The starting design is a 115-residue nanobody directed at a STAS/SEC14 domain-containing protein from Chryseobacterium.

Target sequence: MITILNDAPENVAAFNATGEINREDFDNLVIPHVRNKVEKFDELNYLLYLDTDFTNTDVKSWLKSSLSEINNISHYNRAAIVSNDNEIQKFTDIPGFSNFKFFPKDNVYNALYWCNNGNEPEYKE

Starting nanobody: QLQLVESGGGLVQAGGSMRLSCAASRNVIHAILGWHRQAPGKQRELVAKIISIFIDYADSVKGRFTISRDNTKNTVYLQMNSLKVEDTAVYYCAADSFLDLKLYWGQGTQVTVSS

Predicted structure:
Amino acid sequence: MITILNDAPENVAAFNATGEINREDFDNLVIPHVRNKVEKFDELNYLLYLDTDFTNTDVKSWLKSSLSEINNISHYNRAAIVSNDNEIQKFTDIPGFSNFKFFPKDNVYNALYWCNNGNEPEYKE
Amino acid sequence: QLQLVESGGGLVQAGGSMRLSCAASRNVIHAILGWHRQAPGKQRELVAKIISIFIDYADSVKGRFTISRDNTKNTVYLQMNSLKVEDTAVYYCAADSFLDLKLYWGQGTQVTVSS
Repeated sequence: MITILNDAPENVAAFNATGEINREDFDNLVIPHVRNKVEKFDELNYLLYLDTDFTNTDVKSWLKSSLSEINNISHYNRAAIVSNDNEIQKFTDIPGFSNFKFFPKDNVYNALYWCNNGNEPEYKE
Repeated sequence: QLQLVESGGGLVQAGGSMRLSCAASRNVIHAILGWHRQAPGKQRELVAKIISIFIDYADSVKGRFTISRDNTKNTVYLQMNSLKVEDTAVYYCAADSFLDLKLYWGQGTQVTVSS
């Protein structure tokens, strides 16, 4: 399931992904929200929070295809992938990789800051 | 200009409960909202923070305190249960605004826990 992070910075298309991930969530929620942000801000700042409870998805394959489709709408200005999965943190086979940063889950606040404005203040509990 | 006003503090017995409120003068939906506290002679410390689905607590309050927000009222809350004498402090509301890139503080509200 993919949900929008509505309280995220207004200039960031931010999502939470967990459990069963399906094409309907991507087509009906992710893509329209990304288009809206690009239309409003004339750039794409993207954040994806990957929860650890995936039940039916090859996450790497889905991540590659979904990020490629989004890149067809607009090139990434800043993109953050938030995950504690070591294989995701090493994932380099994505379009526009130089515009991506990988954050552990305890750094999600830094990911939000970076997507918003390009800064990474040290955020501690 | 953003103003934050805390309310709900006062005197409570140990083991009791109290709810703090923080009203913002305008919309704070795109901000990290939080509560900090400062006991006499100690440094101000984070108690809880919230943005979207992400909530963090200081270890000393986990399981006893709950932060929440009501975006329709521009208000953030701190529900404090099972209060201890060491929770005695001035509690400050904070908003770290992504729109302004500024950290805003309220004036604080005193919480006193008596044994």

Residues are numbered sequentially along each chain, not by an antibody scheme. All structures and effects described here are computational predictions, and none has been confirmed by experiment.

The nanobody sits across the target's loop from Leu5 to Glu10 and a helix bearing Val108, Tyr109, Leu112 and Tyr113. CDR1 and CDR2 each touch both elements, and CDR2 also reaches the target's strand residues Asn16 and Tyr49. CDR3 lies around target Tyr113, while the nanobody's framework residues Arg69 and Asn71 make polar contacts with target Asp7. Each mutant is built on and compared with the best design so far, called the template.

## Mutant 1: H30K

H30K in CDR1 is expected to reduce affinity sharply. The binder's His30 hydrogen-bonds to the backbone of target Ala8 and rests against Glu10, whereas the lysine mutant cannot be placed reliably. A long, flexible amine is probably a poor substitute for a compact ring that holds its hydrogen-bonding group in position.

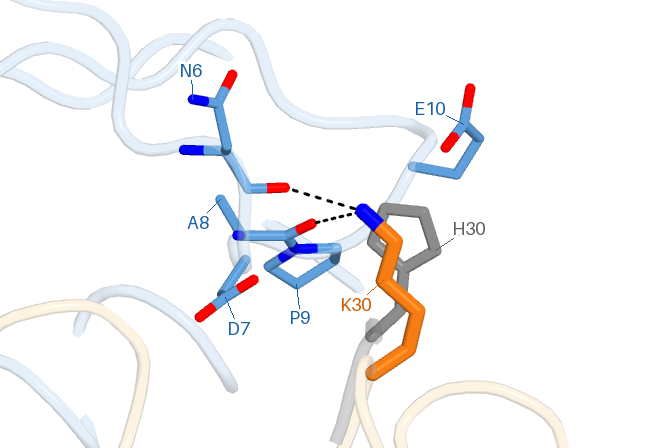
H30K, with the old side chain in gray, the new one in orange and target residues Asn6 to Glu10 in blue. Throughout, dashed lines are the polar contacts of just the one model drawn; the text goes by what most predictions agree on, which may be fewer bonds.

## Mutant 2: F98I

A large loss of affinity is predicted for F98I in CDR3. The binder's Phe98 spans target Pro9, Leu112, Tyr113 and Asn116, linking the loop to the helix. Isoleucine yields no dependable pose, which suggests that hydrophobicity without a broad, flat ring is not enough here.

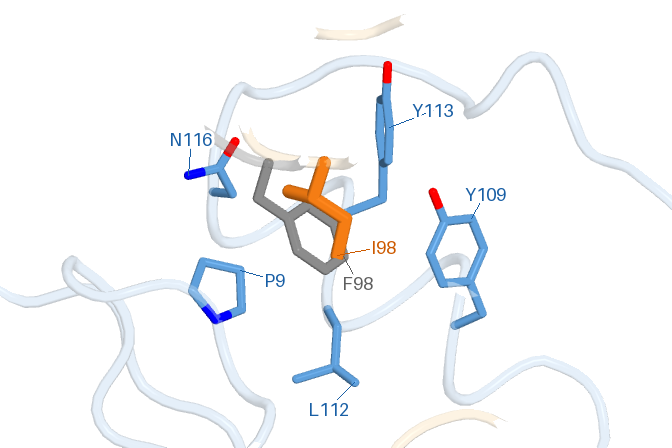
F98I beside target Pro9, Tyr109, Leu112, Tyr113 and Asn116.

## Mutant 3: S52H

In CDR2, S52H is expected to reduce affinity greatly. The binder's Ser52 fits against target Leu5 and Asp7, with a backbone hydrogen bond to the latter. With histidine the binding mode becomes uncertain, perhaps because a ring needs more room than this close approach allows.

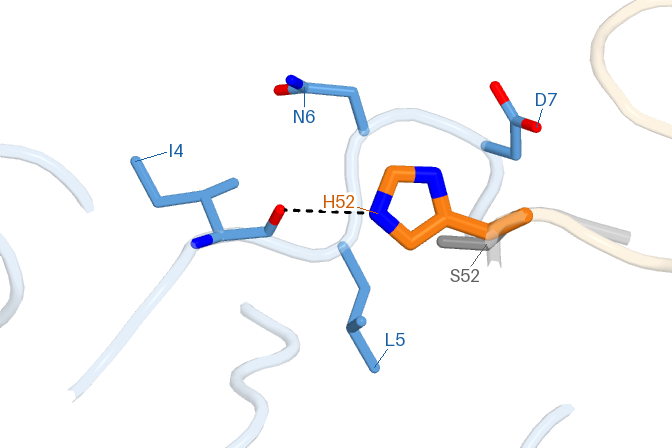
S52H alongside target residues Ile4 to Asp7.

## Mutant 4: I51D

Predicted affinity falls steeply with I51D. The binder's Ile51 touches target Asp7, Tyr109 and Leu112, and the mutant has no trustworthy placement. Aspartate would bring a negative charge close to both nonpolar surface and the acidic Asp7, a likely double penalty.

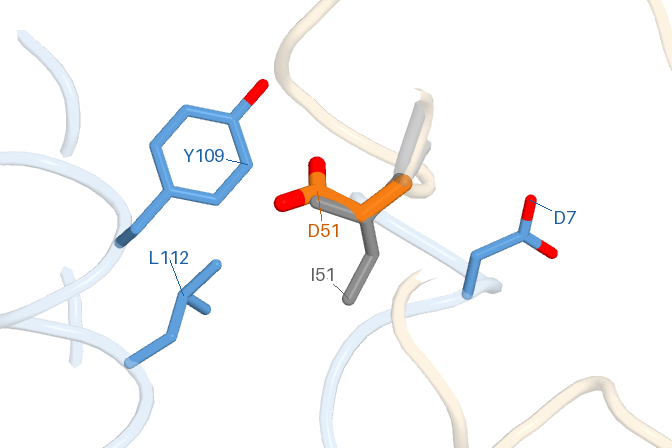
I51D laid onto the earlier design's pose, with target Asp7, Tyr109 and Leu112.

## Mutant 5: L99S

L99S in CDR3 is expected to enhance affinity. The binder's Leu99 only grazes target Glu10, and serine makes no lasting contact, so direct interactions do not explain the gain. A small polar residue may simply suit this peripheral position better. L99S joins the template.

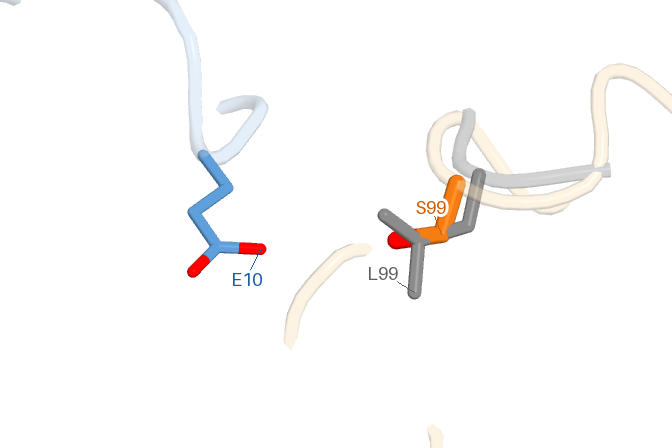
L99S shown with target Glu10.

## Mutant 6: F98V

On the new template, F98V is expected to reduce affinity substantially. It removes the binder's ring from among target Pro9, Leu112, Tyr113 and Asn116, and the complex is no longer well defined. As with isoleucine, a branched aliphatic side chain seems unable to cover this patch.

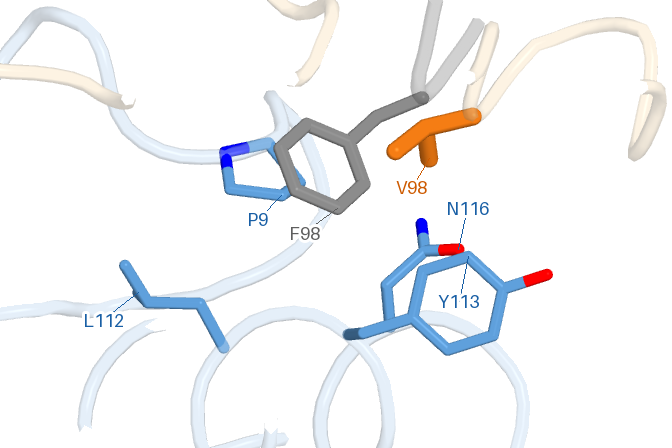
F98V among target Pro9, Leu112, Tyr113 and Asn116.

## Mutant 7: K102P

The CDR3 substitution K102P is expected to enhance affinity, and it is carried forward. Neither lysine nor proline keeps a contact with the target, but CDR2 settles differently. The binder's Lys49 gains a backbone hydrogen bond to target Tyr109, and its Phe54 now leans on that tyrosine. Binder Ser52 trades its backbone hydrogen bond to target Asp7 for a side-chain one, while binder Ile51 loses touch with target Asp7 and Leu112. Proline restricts the backbone, so it may act indirectly by shaping CDR3.

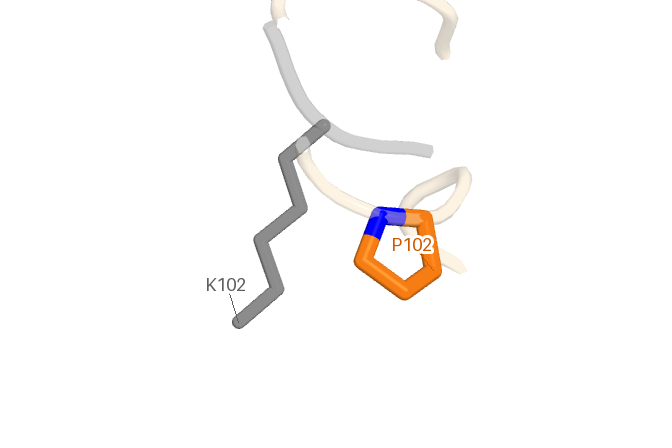
K102P with the old binder laid onto the new pose and no target residue near enough to draw.

## Mutant 8: I51M

With I51M, modelled affinity drops markedly. The template's Ile51 lies against target Tyr109. Methionine keeps that contact, adds a backbone hydrogen bond to it and reaches target Asp7 and Ala8. These contacts do not account for the loss, though giving up a rigid, branched side chain for a flexible one may be costly.

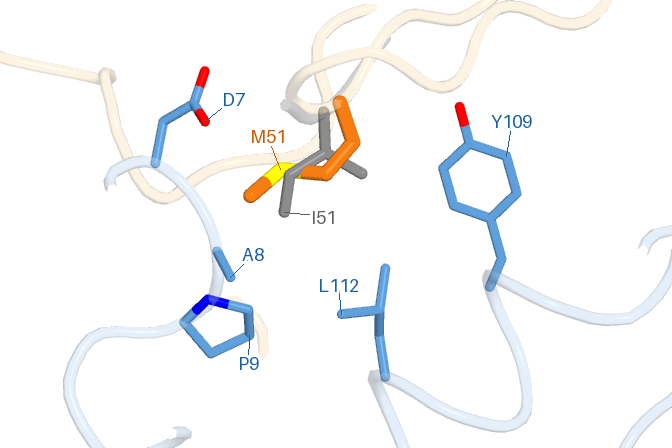
I51M near target Asp7, Ala8, Pro9, Tyr109 and Leu112.

## Mutant 9: I51W

I51W is expected to reduce affinity severely. Where the binder's isoleucine meets target Tyr109, tryptophan produces no convincing arrangement. With charged, flexible and bulky replacements all faring badly, the position appears to depend on isoleucine's compact, nonpolar shape.

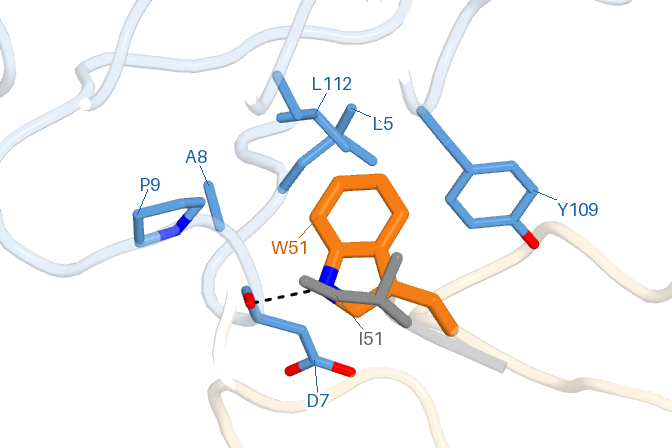
I51W with target Leu5, Asp7, Ala8, Pro9, Tyr109 and Leu112.

## Mutant 10: I53V

For I53V in CDR2, the expectation is much lower affinity. The binder's Ile53 touches target Leu5 and Asn16, while valine retains only Leu5. The side chains differ by a single carbon, so reaching the strand at Asn16 seems to matter.

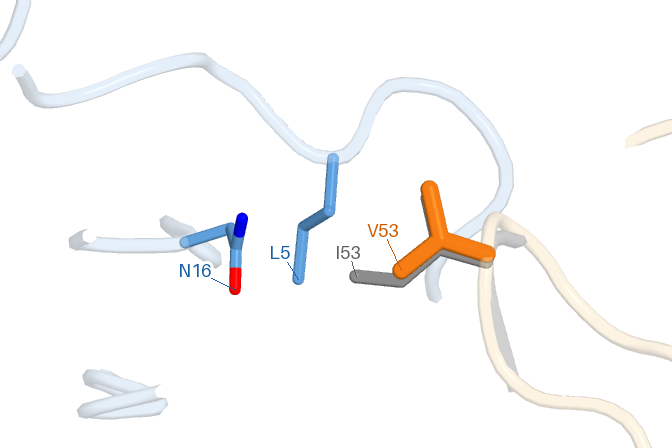
I53V next to target Leu5 and Asn16.

## Mutant 11: D96G

D96G in CDR3 is expected to reduce affinity by a wide margin. The binder's Asp96 lies against target Tyr113 and hydrogen-bonds to it, and with glycine the pose is unresolved. Glycine removes the side-chain acceptor and may also loosen the loop that carries the binder's Phe98.

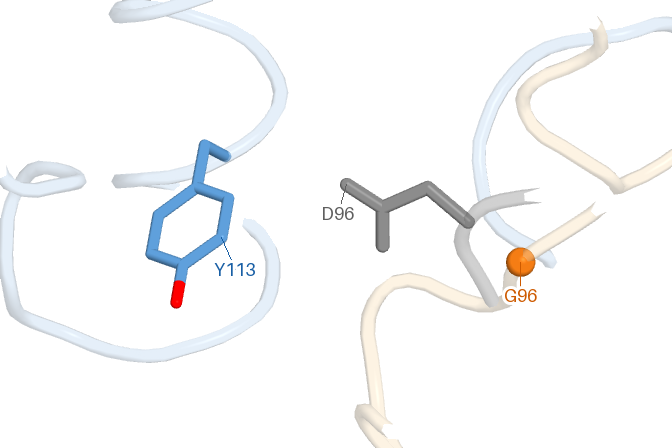
D96G beside target Tyr113.

## Mutant 12: I53T

Much weaker binding is predicted for I53T. The binder's Ile53 bridges target Leu5 and Asn16, but the threonine mutant finds no reliable fit. Threonine is as short as valine and adds a hydroxyl, so both results point to a need for nonpolar reach.

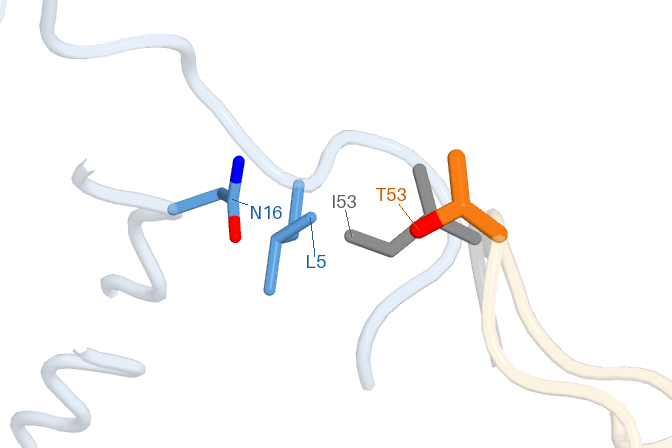
I53T shown with target Leu5 and Asn16.

## Mutant 13: D96E

D96E is expected to reduce affinity, though less drastically than D96G. Glutamate preserves both the hydrogen bond and the packing with target Tyr113, but the binder's Lys49 loses its backbone hydrogen bond to target Tyr109. Accommodating the longer acid may shift the nanobody along the helix.

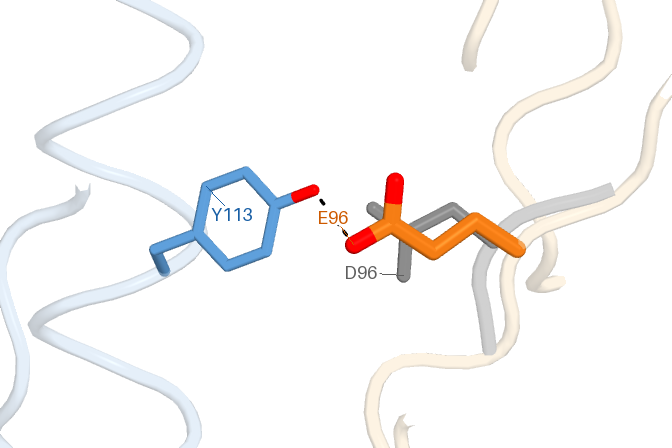
D96E next to target Tyr113.

## Mutant 14: K49R

In CDR2, K49R is expected to enhance affinity. Like lysine, arginine rests on target Tyr109 and makes a backbone hydrogen bond to it. Elsewhere, binder Ile51 gains contact with target Ala8 and a backbone hydrogen bond to Tyr109, while binder Phe98 parts from target Leu112. The flat guanidinium group may sit better against the tyrosine ring and help seat CDR2. The template now carries K49R+L99S+K102P.

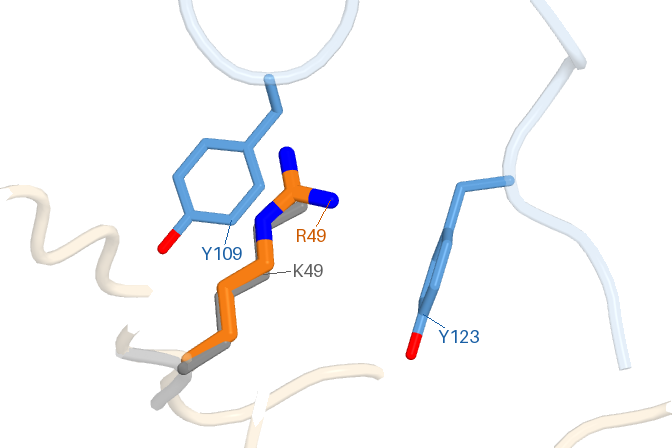
K49R with target Tyr109 and Tyr123.

## Mutant 15: I29R

I29R in CDR1 is expected to leave affinity essentially unchanged. Arginine keeps isoleucine's contact with target Asp7 and adds a salt bridge, and binder Asn71 gains a hydrogen bond to the same aspartate. However, binder Ser52 loses its bond to Asp7, and binder Ile51 leaves target Ala8. The gains and losses plausibly cancel, and the template keeps Ile29.

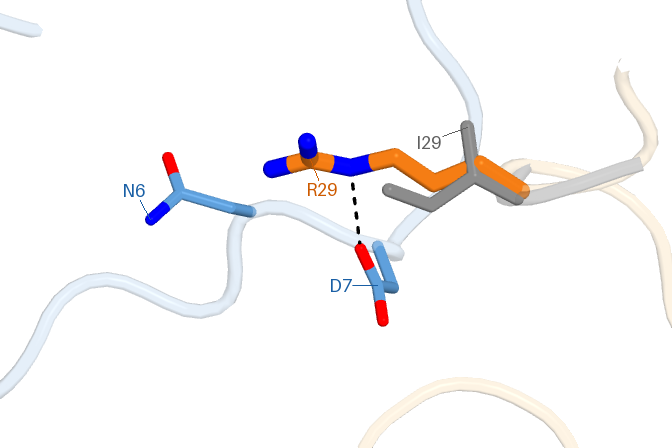
I29R beside target Asn6 and Asp7.

## Mutant 16: D96Y

A large reduction in affinity is expected from D96Y. Tyrosine gives up the aspartate's hydrogen bond and packing with target Tyr113 and meets target Tyr123 instead. The binder's Ile51 gains target Leu112 but loses Ala8, Pro9 and its backbone hydrogen bond to Tyr109. Taken with glycine and glutamate, this suggests that position 96 needs a short acceptor for Tyr113.

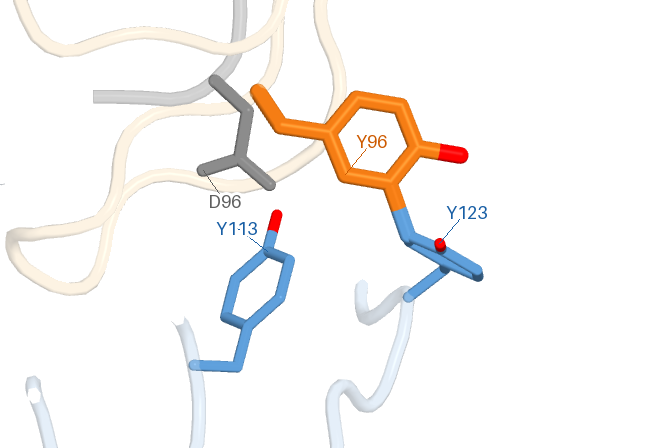
D96Y with target Tyr113 and Tyr123.

## Mutant 17: I50W

I50W in CDR2 is expected to reduce affinity heavily. The binder's Ile50 only brushes target Tyr109, yet tryptophan leaves the complex poorly defined. So slight a contact does not explain the effect; the large ring may distort CDR2 itself.

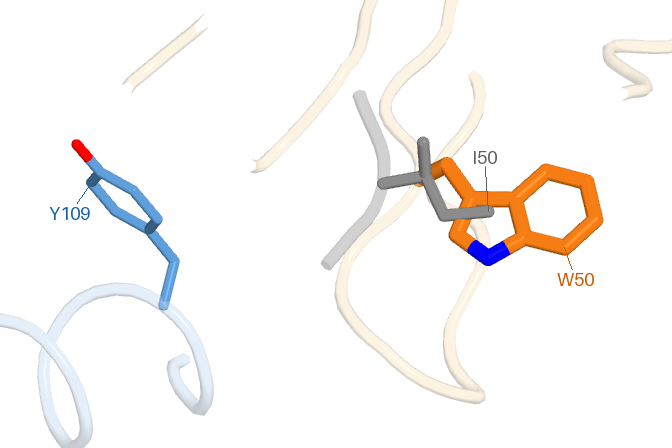
I50W near target Tyr109.

## Mutant 18: R49W

Computed affinity is far lower with R49W. The binder's Arg49 lies along target Tyr109 and forms a backbone hydrogen bond to it, while the tryptophan mutant has no credible pose. Since lysine and arginine both fit, a slender, positively charged side chain appears to suit this site better than a bulky aromatic one.

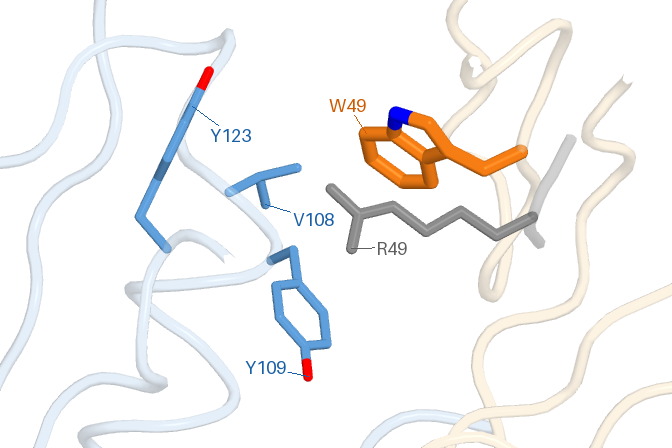
R49W alongside target Val108, Tyr109 and Tyr123.

## The resulting design

The best design is K49R+L99S+K102P. Its interface is predicted with confidence, and it is expected to bind much more strongly than the starting nanobody.

Final sequence: QLQLVESGGGLVQAGGSMRLSCAASRNVIHAILGWHRQAPGKQRELVARIISIFIDYADSVKGRFTISRDNTKNTVYLQMNSLKVEDTAVYYCAADSFSDLPLYWGQGTQVTVSS

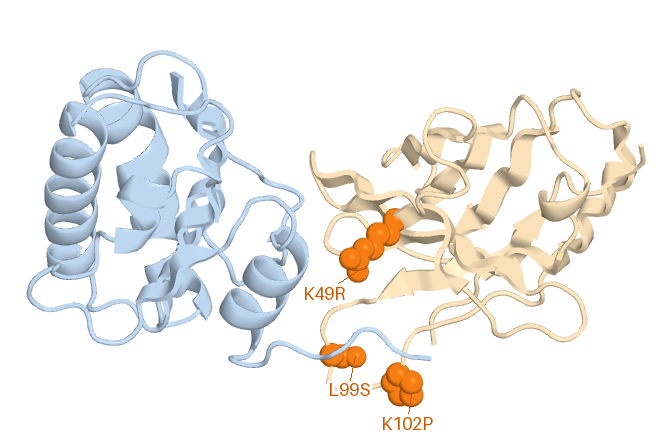
The whole final complex, with the target in pale blue, the binder in pale orange and the side chains that differ from the start as orange spheres.

## What this target wants

The predictions favor a binder that holds the target's Leu5 to Glu10 loop together with the helix face bearing Tyr109 and Tyr113. In CDR2, they prefer arginine at 49 and isoleucine at 51 against target Tyr109, a small serine at 52 beside Asp7, and isoleucine at 53 to reach Leu5 and Asn16. In CDR1, they favor histidine at 30 for its bond to the target's Ala8 backbone. In CDR3, they favor a short aspartate at 96 bonded to target Tyr113 and an aromatic ring at 98 across Pro9, Tyr113 and Asn116. The binder's Ile32 and Phe54 also lie against the helix, but no mutant tests them.

The changes to avoid are added bulk at binder positions 49 to 52, an acid or a flexible chain at 51, lysine at 30, smaller side chains at 53 or 98, and a change of length at 96. Extra contacts alone do not raise predicted affinity, as methionine at 51 and arginine at 29 show. The modelled gains come from a conservative substitution at 49 and from serine at 99 and proline at 102, CDR3 positions with little or no direct contact with the target.